The target is subunit d 2 of the V-type proton ATPase from neognath birds, represented here by a sequence that may cover only part of the protein.

Target sequence: MLGPFKESYLEAFYKFCEKQGGTTAEIMRPILEFEADRRAFIITINSFGTELSKDDREKLYPTCGKLYPEGLHLLANADDYEQVKCVADYYAVCNLIS

Starting sequence of the 91-residue minibinder: DDDEEEVEELVEIFLSAYEAGDLKDALAILALVVIKYGEQGRPEVALEALEKMKKRLKEAMKKRGSSSSSKSDKKIEEVIDVFMEFLEQAL

Computed backbone of the complex, before any changes:
């Protein structure tokens, strides 16, 4: 799973669980999607005050969560914690209306 | 040595979730173990942790008089086995 085209371990694990199907896929899908989104928030917040560019920040995000793709783009462009909170609040509202 | 303490902590958290009937939390801890150690390039530590969790789960099932008839218990065991299979591919 390592190399220039590697996906994150989380993404590989998500795909593995989906391939299993049945109970494993159904139970793990929301768990792993939530974990992926949680990581995107943490990566973003931890990147503040570092030399990590917004483009480099986005490359670190797992892509198997519910934020992908639009929510991740918004997070990549966040400049501070309040903008991250706005994304989190928007996503909570979107989940309620969908 | 530090891994052993860390693994034991995860085992206790897993069992606490299982005993509380929190199936989602118990399964999330299993996923955490796989990802944490797999990302460190140490799938063997994750395998050891899952083996301990499975052993402790079976012990807890016997103490409660539970048989394999519980859907939740069978689901947890199945997920552990599937995750161990995933980790073995990385060895």
């Amino acid at each position: 799973m390592l190399g220039p085209f590697k996906e994150s371990y989380l993404e590989a694990f998500y795909k593995f669980c989906e391939k299993q199907g049945g109970t494993t896929a159904e139970i793990m899908r929301p768990i792993l999607e939530f974990e992926a989104d949680r990581r995107a928030f943490i990566i973003t917040i931890n990147s503040f005050g570092t030399e990590l560019s917004k483009d480099d920040r986005e490359k670190l995000y797992p892509t198997c969560g519910k934020l992908y793709p639009e929510g991740l783009h918004l997070l990549a462009n966040a400049d501070d914690y309040e903008q991250v909170k706005c994304v989190a609040d928007y996503y909570a509202v979107c989940n309620l209306i969908s | 040595d530090d891994d052993e303490e860390e693994v034991e902590e995860l085992v206790e958290i897993f069992l606490s979730a299982y005993e509380a009937g929190d199936l989602k939390d118990a399964l999330a801890i299993l996923a955490l173990v796989v990802i944490k150690y797999g990302e460190q390039g140490r799938p063997e530590v994750a395998l050891e942790a899952l083996e301990k969790m499975k052993k402790r789960l079976k012990e807890a099932m016997k103490k409660r008089g539970s048989s394999s008839s519980s859907k939740s218990d069978k689901k947890i065991e199945e997920v552990i086995d599937v995750f161990m299979e995933f980790l073995e591919q990385a060895l």

The site is a helical, largely hydrophobic surface. The target's aromatic Tyr9, Phe13 and Phe16 are joined by Leu10, Ala12, Ile27, Met28 and Ile31, while Gln20, Thr23, Thr24 and Arg39 supply polar groups. Nothing has been assayed, and every structure and effect on binding is a computed prediction.

The starting binder meets this surface with helices 2 and 4. On helix 2, its Val34 and Ile35 rest against target Phe13, and its Glu39 forms a salt bridge with target Arg39. On helix 4, its Phe83 and Phe86 also converge on Phe13. Each variant is made from, and compared with, the working design, meaning the best design so far.

With Ala31→Tyr and Gly38→Trp in place, the binder is predicted to fall far short of the working design. Both original helix 2 residues only graze the target, Ala31 at Phe13, Met28 and Leu32, and Gly38 at Tyr9. The variant has no reliable bound arrangement. Two large rings may crowd the interface, although their effects cannot be separated.

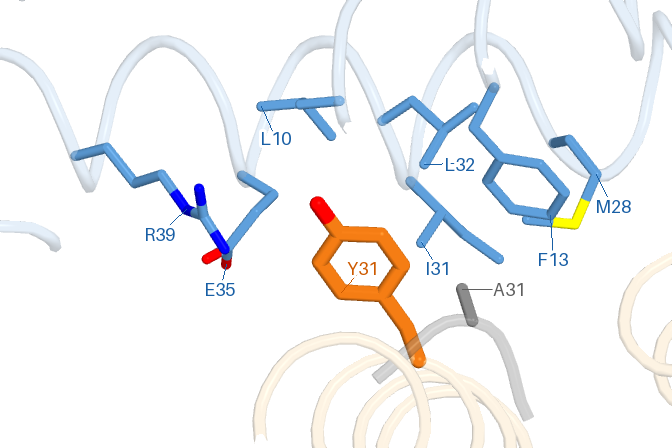
Binder Ala31→Tyr, with the old side chain in gray, the new one in orange, and target residues including Phe13, Met28 and Leu32 in blue. Dashes in these pictures mark polar contacts in a single prediction; the text goes by what most predictions agree on, which may be fewer bonds.

Val34→Leu and Val82→Thr are evaluated next, and the result is a looser predicted binder than the working design. Leu34 adds target Tyr9 to its Phe13 contact, while Thr82 on helix 4 keeps target Phe16 and exchanges Gln20 for Thr24. Binder Ile35 loses its hold on Phe13, which may outweigh new packing elsewhere against target Ile31 and Met28.

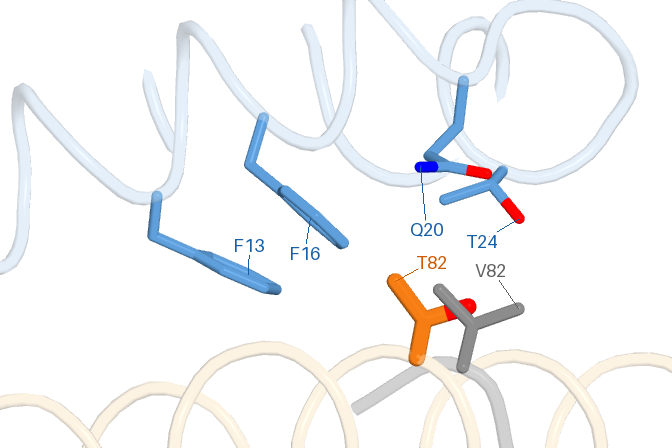
Binder Val82→Thr beside target Phe13, Phe16, Gln20 and Thr24.

The computed affinity of the Val34→Leu, Gly38→Ala variant is much lower than that of the working design. These helix 2 positions originally face target Phe13 and Tyr9, respectively, but the variant cannot be placed with confidence. Leu34 is shared with the preceding variant, which makes it a suspect without establishing it as the cause.

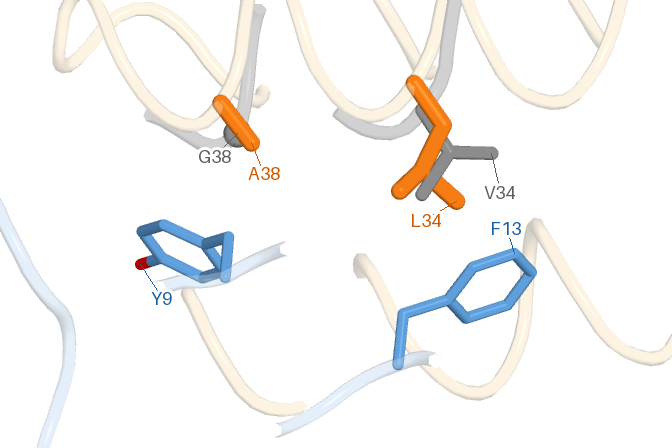
Binder Val34→Leu and Gly38→Ala with target Tyr9 and Phe13.

Combining Glu39→Ile with Phe86→Ile greatly weakens predicted binding. In the working design, Glu39 lies against target Tyr9 and pairs with Arg39, while Phe86 nestles among target Tyr9, Ala12, Phe13 and Phe16. Isoleucine offers neither a charge nor a broad aromatic face, and either loss could explain why no convincing complex emerges.

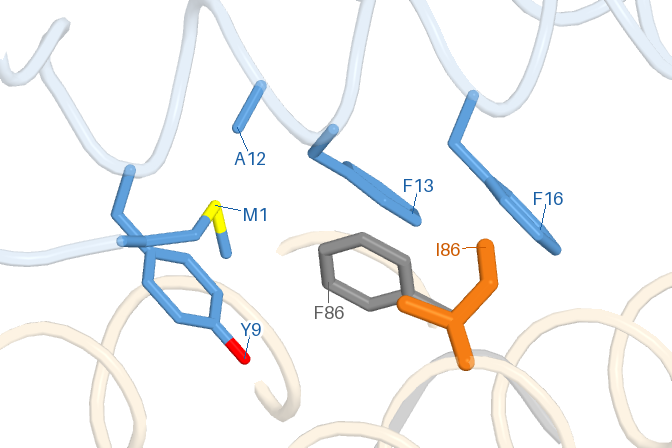
Binder Phe86→Ile, overlaid on the earlier pose, with target Tyr9, Ala12, Phe13 and Phe16.

When Lys75→Ile, Phe83→Leu and Phe86→Ser are set against the working design, the predicted advantage lies heavily with the working design. All three sit on helix 4, where Lys75 meets target Thr23 and both phenylalanines meet target Phe13. The variant's placement is uncertain, plausibly because removing both rings strips much of the hydrophobic surface from this helix.

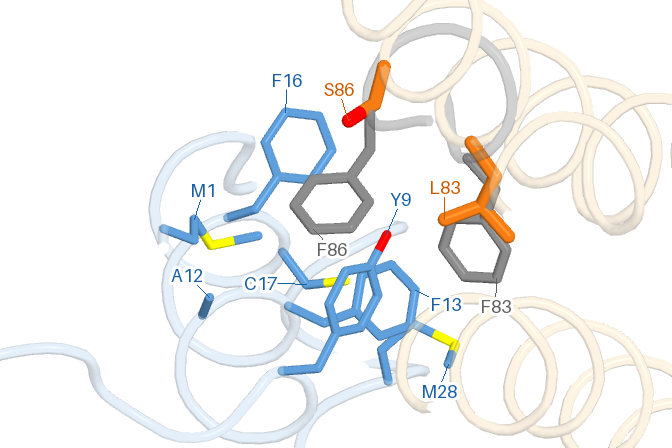
Binder Phe86→Ser and Phe83→Leu, overlaid on the earlier pose, with target Tyr9, Phe13, Phe16 and Met28.

What is modeled next is Leu27→Tyr with Ile35→Phe and Gly38→Tyr, and the combination appears to impair binding severely. Along helix 2, Tyr27 extends from target Ile27 to Ile31, and Tyr38 settles against target Tyr9. Phe35, however, gives up the isoleucine's packing with target Leu10 and Phe13 and only brushes Tyr9 and Arg39. The added contacts seemingly do not compensate for that loss.

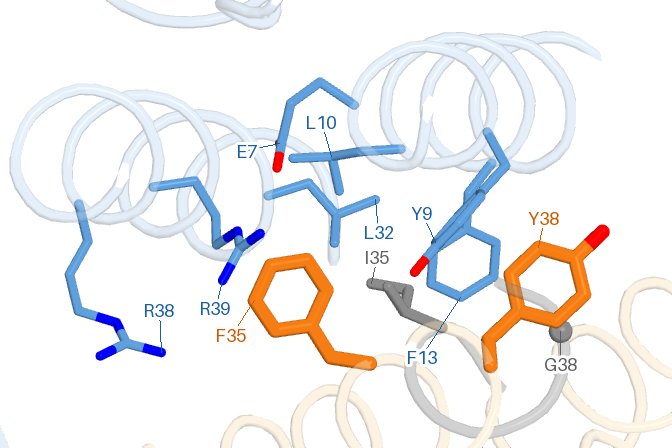
Binder Ile35→Phe and Gly38→Tyr near target Tyr9, Leu10, Phe13 and Arg39.

With Ile35→Val and Leu87→Lys in place, the binder is predicted to roughly match the working design, and neither substitution is kept. The shorter Val35 retains target Phe13 but no longer reaches Leu10. On helix 4, Leu87 has only a marginal contact with target Tyr9 and Lys87 has no persistent partner, which may be why a charge is tolerated there.

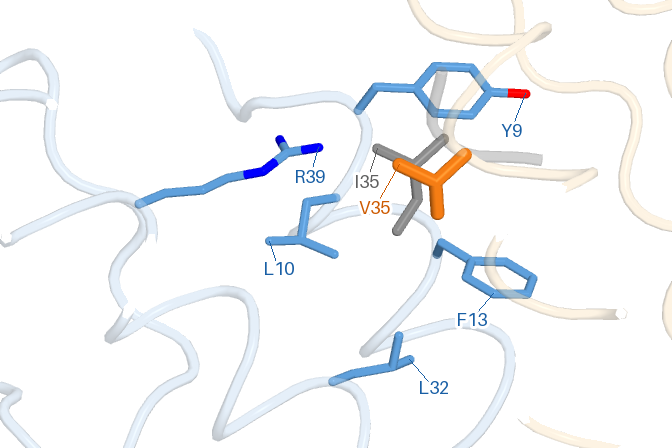
Binder Ile35→Val near target Tyr9, Leu10 and Phe13.

Gly38→Tyr, Glu39→Trp and Val82→Tyr are evaluated together, giving a far looser predicted binder than the working design. Large rings replace two residues facing target Tyr9 and the compact valine beside target Phe16 and Gln20. No dependable binding geometry results, so crowding and the loss of the salt bridge remain only possible explanations.

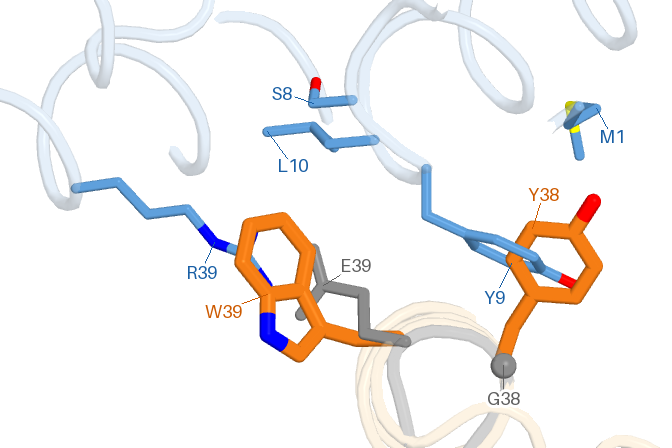
Binder Glu39→Trp and Gly38→Tyr, overlaid on the earlier pose, with target Tyr9, Leu10 and Arg39.

For the variant carrying Leu27→Gln, Glu39→Gln and Phe86→Leu, expected affinity is far below that of the working design. Its new contacts cannot be assigned. Chemically, it offers target Ile27 a polar amide in place of leucine, deprives target Arg39 of a countercharge, and withdraws a ring from the aromatic patch, any of which could be costly.

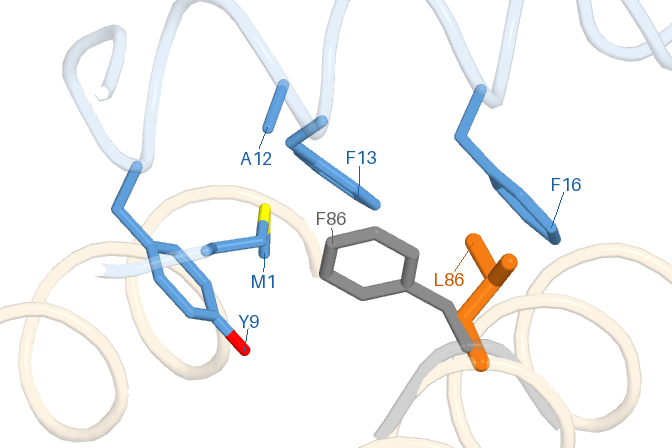
Binder Phe86→Leu, overlaid on the earlier pose, with target Tyr9, Ala12, Phe13 and Phe16.

Together, Gly38→Lys, Phe86→Met and Leu87→Ala sharply weaken computed binding. Gly38 and Leu87 only skim target Tyr9, so Phe86 has the most packing to lose. The variant finds no well-defined position on the target. Flexible methionine may be a poor stand-in for a rigid ring, though the other substitutions could also contribute.

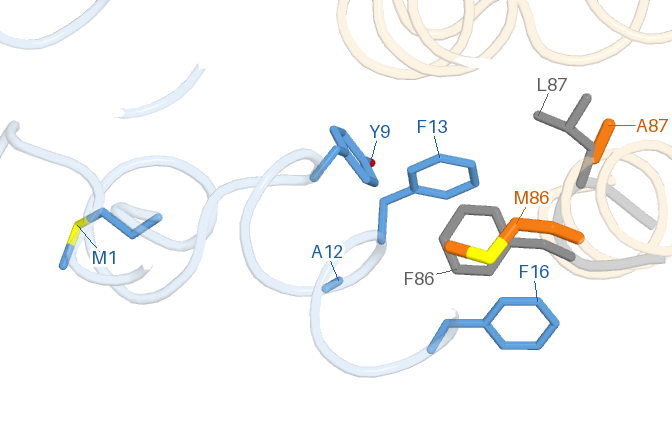
Binder Phe86→Met and Leu87→Ala with target Tyr9, Ala12, Phe13 and Phe16.

Between the Ile35→Trp, Glu39→Tyr variant and the working design, the prediction strongly favors the working design. The variant yields no trustworthy complex. Tryptophan may be too large for the space that isoleucine occupies against target Leu10 and Phe13, and neutral tyrosine cannot maintain the salt bridge to target Arg39.

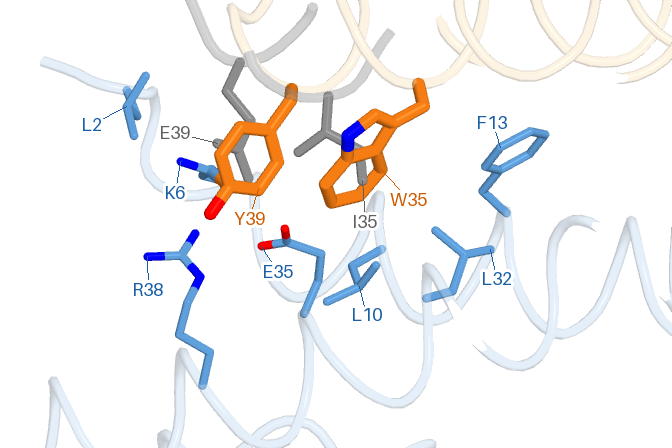
Binder Ile35→Trp and Glu39→Tyr near target Leu10, Phe13, Leu32 and Glu35.

Val79→Glu, Val82→Ile and Phe83→Met are modeled together on helix 4, and they appear to leave binding essentially unaffected. Glu79 turns a faint contact with target Thr24 into packing and a hydrogen bond, and Ile82 reaches Thr24 while keeping Phe16 and Gln20. Met83 preserves the contacts with target Phe13 and Met28. The contacts do not explain why the additions bring no gain, and the working design stays unchanged.

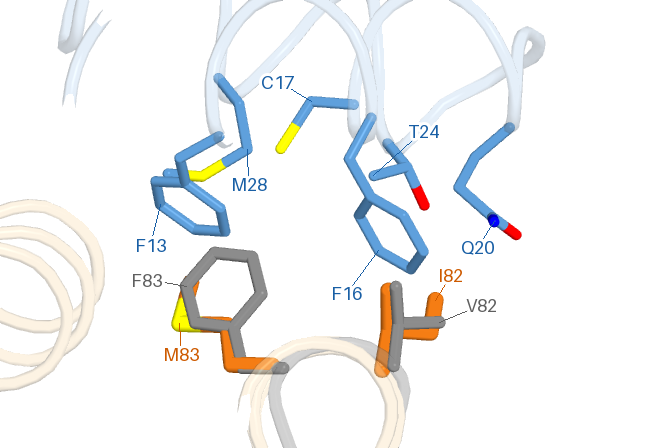
Binder Val82→Ile and Phe83→Met with target Phe13, Phe16, Gln20, Thr24 and Met28.

With Ile35→Leu and Gln89→Met in place, the binder is predicted to outbind the working design. Leu35 keeps target Leu10 and Phe13. On helix 4, Met89 lies against target Phe16, which glutamine scarcely reaches, and binder Glu85 now meets that ring too. A nonpolar side chain plausibly suits the ring better than an amide, although leucine's shape may also help. Both substitutions are carried forward.

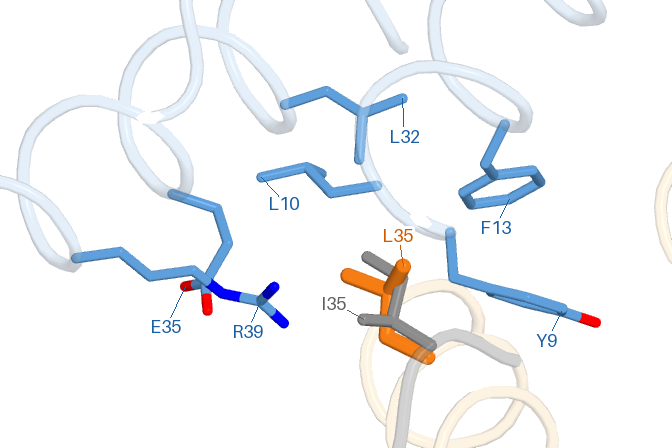
Binder Ile35→Leu near target Tyr9, Leu10 and Phe13.

Gly38→Leu and Phe83→Met are evaluated on this background, and the result is a tighter predicted binder than the working design. Leu38 engages target Tyr9, which glycine hardly contacts, while Met83 retains target Phe13 and Met28. Binder Leu32, Val79 and Val82 gain packing against target Glu35, Met28 and Thr24, respectively, although binder Phe86 loses Tyr9. Covering Tyr9 from helix 2 may be the benefit, but neither substitution is isolated. Both enter the working design.

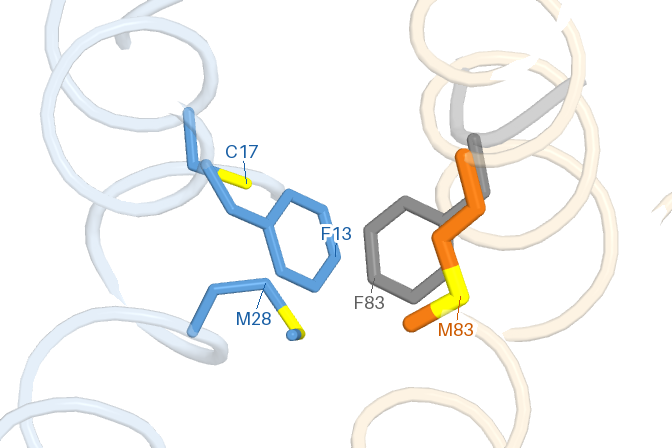
Binder Phe83→Met with target Phe13, Cys17 and Met28.

The predicted affinity of the Leu35→Phe, Phe86→Leu variant is much lower than that of the working design. Before the exchange, Leu35 contacts target Tyr9, Leu10 and Phe13, and Phe86 contacts Ala12, Phe13 and Phe16. Afterward, no credible placement is found. Because the binder's composition is unchanged, the result suggests that side-chain shape at each position matters beyond overall hydrophobicity.

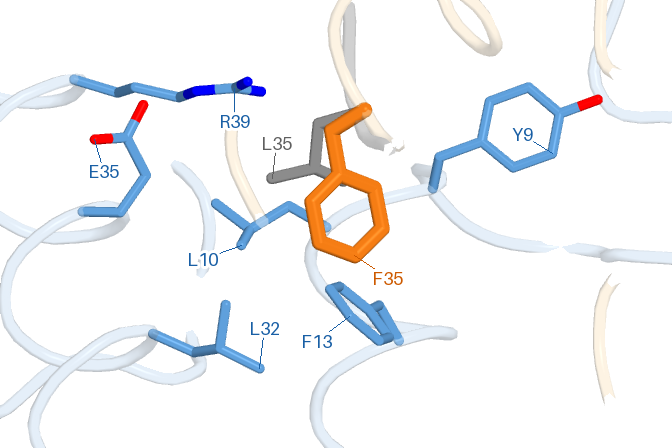
Binder Leu35→Phe, overlaid on the earlier pose, with target Tyr9, Leu10 and Phe13.

Introducing Lys24→Tyr, Val82→Ser and Ala90→Phe improves predicted binding. On helix 2, Tyr24 adds target Pro30 to the lysine's contact with Ile31. On helix 4, Phe90 reaches target Tyr9, whereas alanine has no steady partner. Ser82 gives up packing against target Phe16 and Gln20 but forms hydrogen bonds with Gln20 and Thr24. Wider coverage and a hydroxyl matched to polar neighbors may both contribute, and all three substitutions are kept.

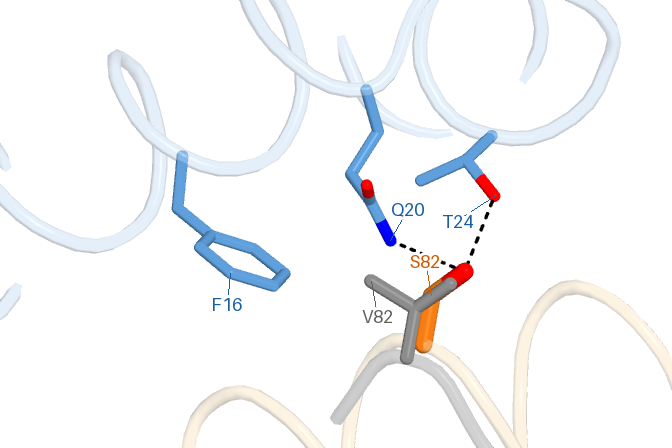
Binder Val82→Ser with target Phe16, Gln20 and Thr24.

What is modeled in this case is Tyr24→Phe with Phe86→Ile, and the pair appears to impair binding greatly. Phe24 keeps target Ile31 but loses Pro30. Ile86 stays against target Phe13 and Phe16 but trades Ala12 for Cys17 and Gln20, while binder Leu35 and Glu85 lose target Tyr9 and Phe16, respectively. The pattern suggests a less favorable seating of the helices, and the variant is set aside.

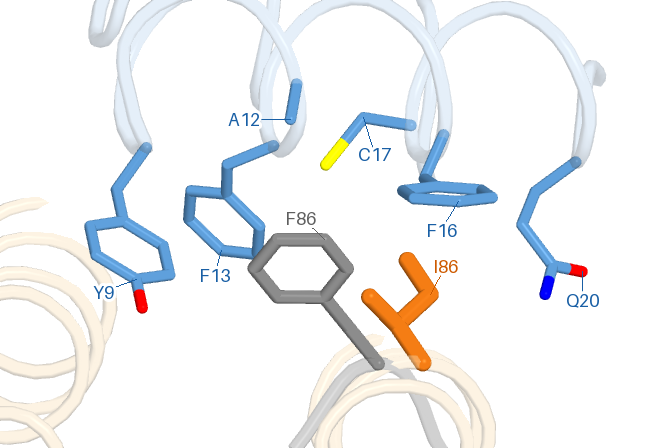
Binder Phe86→Ile with target Ala12, Phe13, Phe16, Cys17 and Gln20.

The best design overall carries Lys24→Tyr, Ile35→Leu, Gly38→Leu, Val82→Ser, Phe83→Met, Gln89→Met and Ala90→Phe. It is predicted to bind far better than the starting design, with a confidently modeled interface.

Final sequence: DDDEEEVEELVEIFLSAYEAGDLYDALAILALVVLKYLEQGRPEVALEALEKMKKRLKEAMKKRGSSSSSKSDKKIEEVIDSMMEFLEMFL

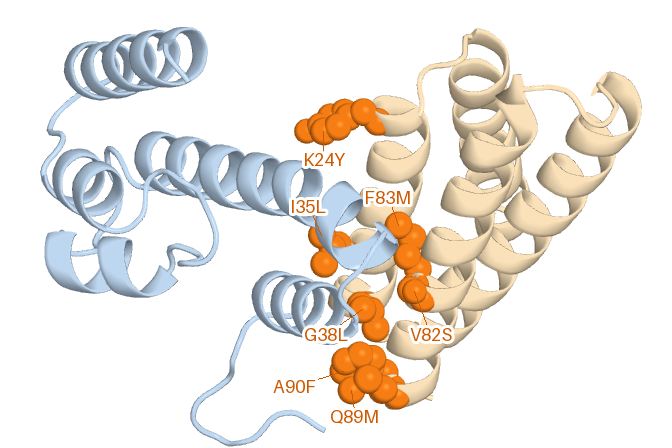
The final complex, with the target in pale blue, the binder in pale orange, and side chains that differ from the start as orange spheres.

The predictions favor a binder that covers the target's aromatic patch from two helices. Binder Val34, Leu35, Met83 and Phe86 surround target Phe13. Binder Leu38 and Phe90 extend the packing over target Tyr9, and binder Glu85 and Met89 over target Phe16. Position 35 seems to need an aliphatic side chain of moderate size, whereas position 83 accepts phenylalanine or methionine. Beyond this core, binder Tyr24, Leu27, Ala28 and Val79 present nonpolar surface to target Ile27, Met28, Pro30 and Ile31. The favored polar groups have specific partners: an acid at binder position 39 for target Arg39, and a small hydroxyl side chain at position 82 for target Gln20 and Thr24.

The predictions disfavor replacing binder Phe86, removing the charge of Glu39, or placing an aromatic ring at position 35. Every variant that does so fares far worse, although each also carries other substitutions. Leucine at position 34 appears only in poorer variants, and at position 38 leucine is the only replacement tried that belongs to an improvement. Extra contacts alone do not ensure better predicted binding, and the designs that advance add them while preserving the aliphatic residue at 35, the salt bridge from 39 and the ring at 86.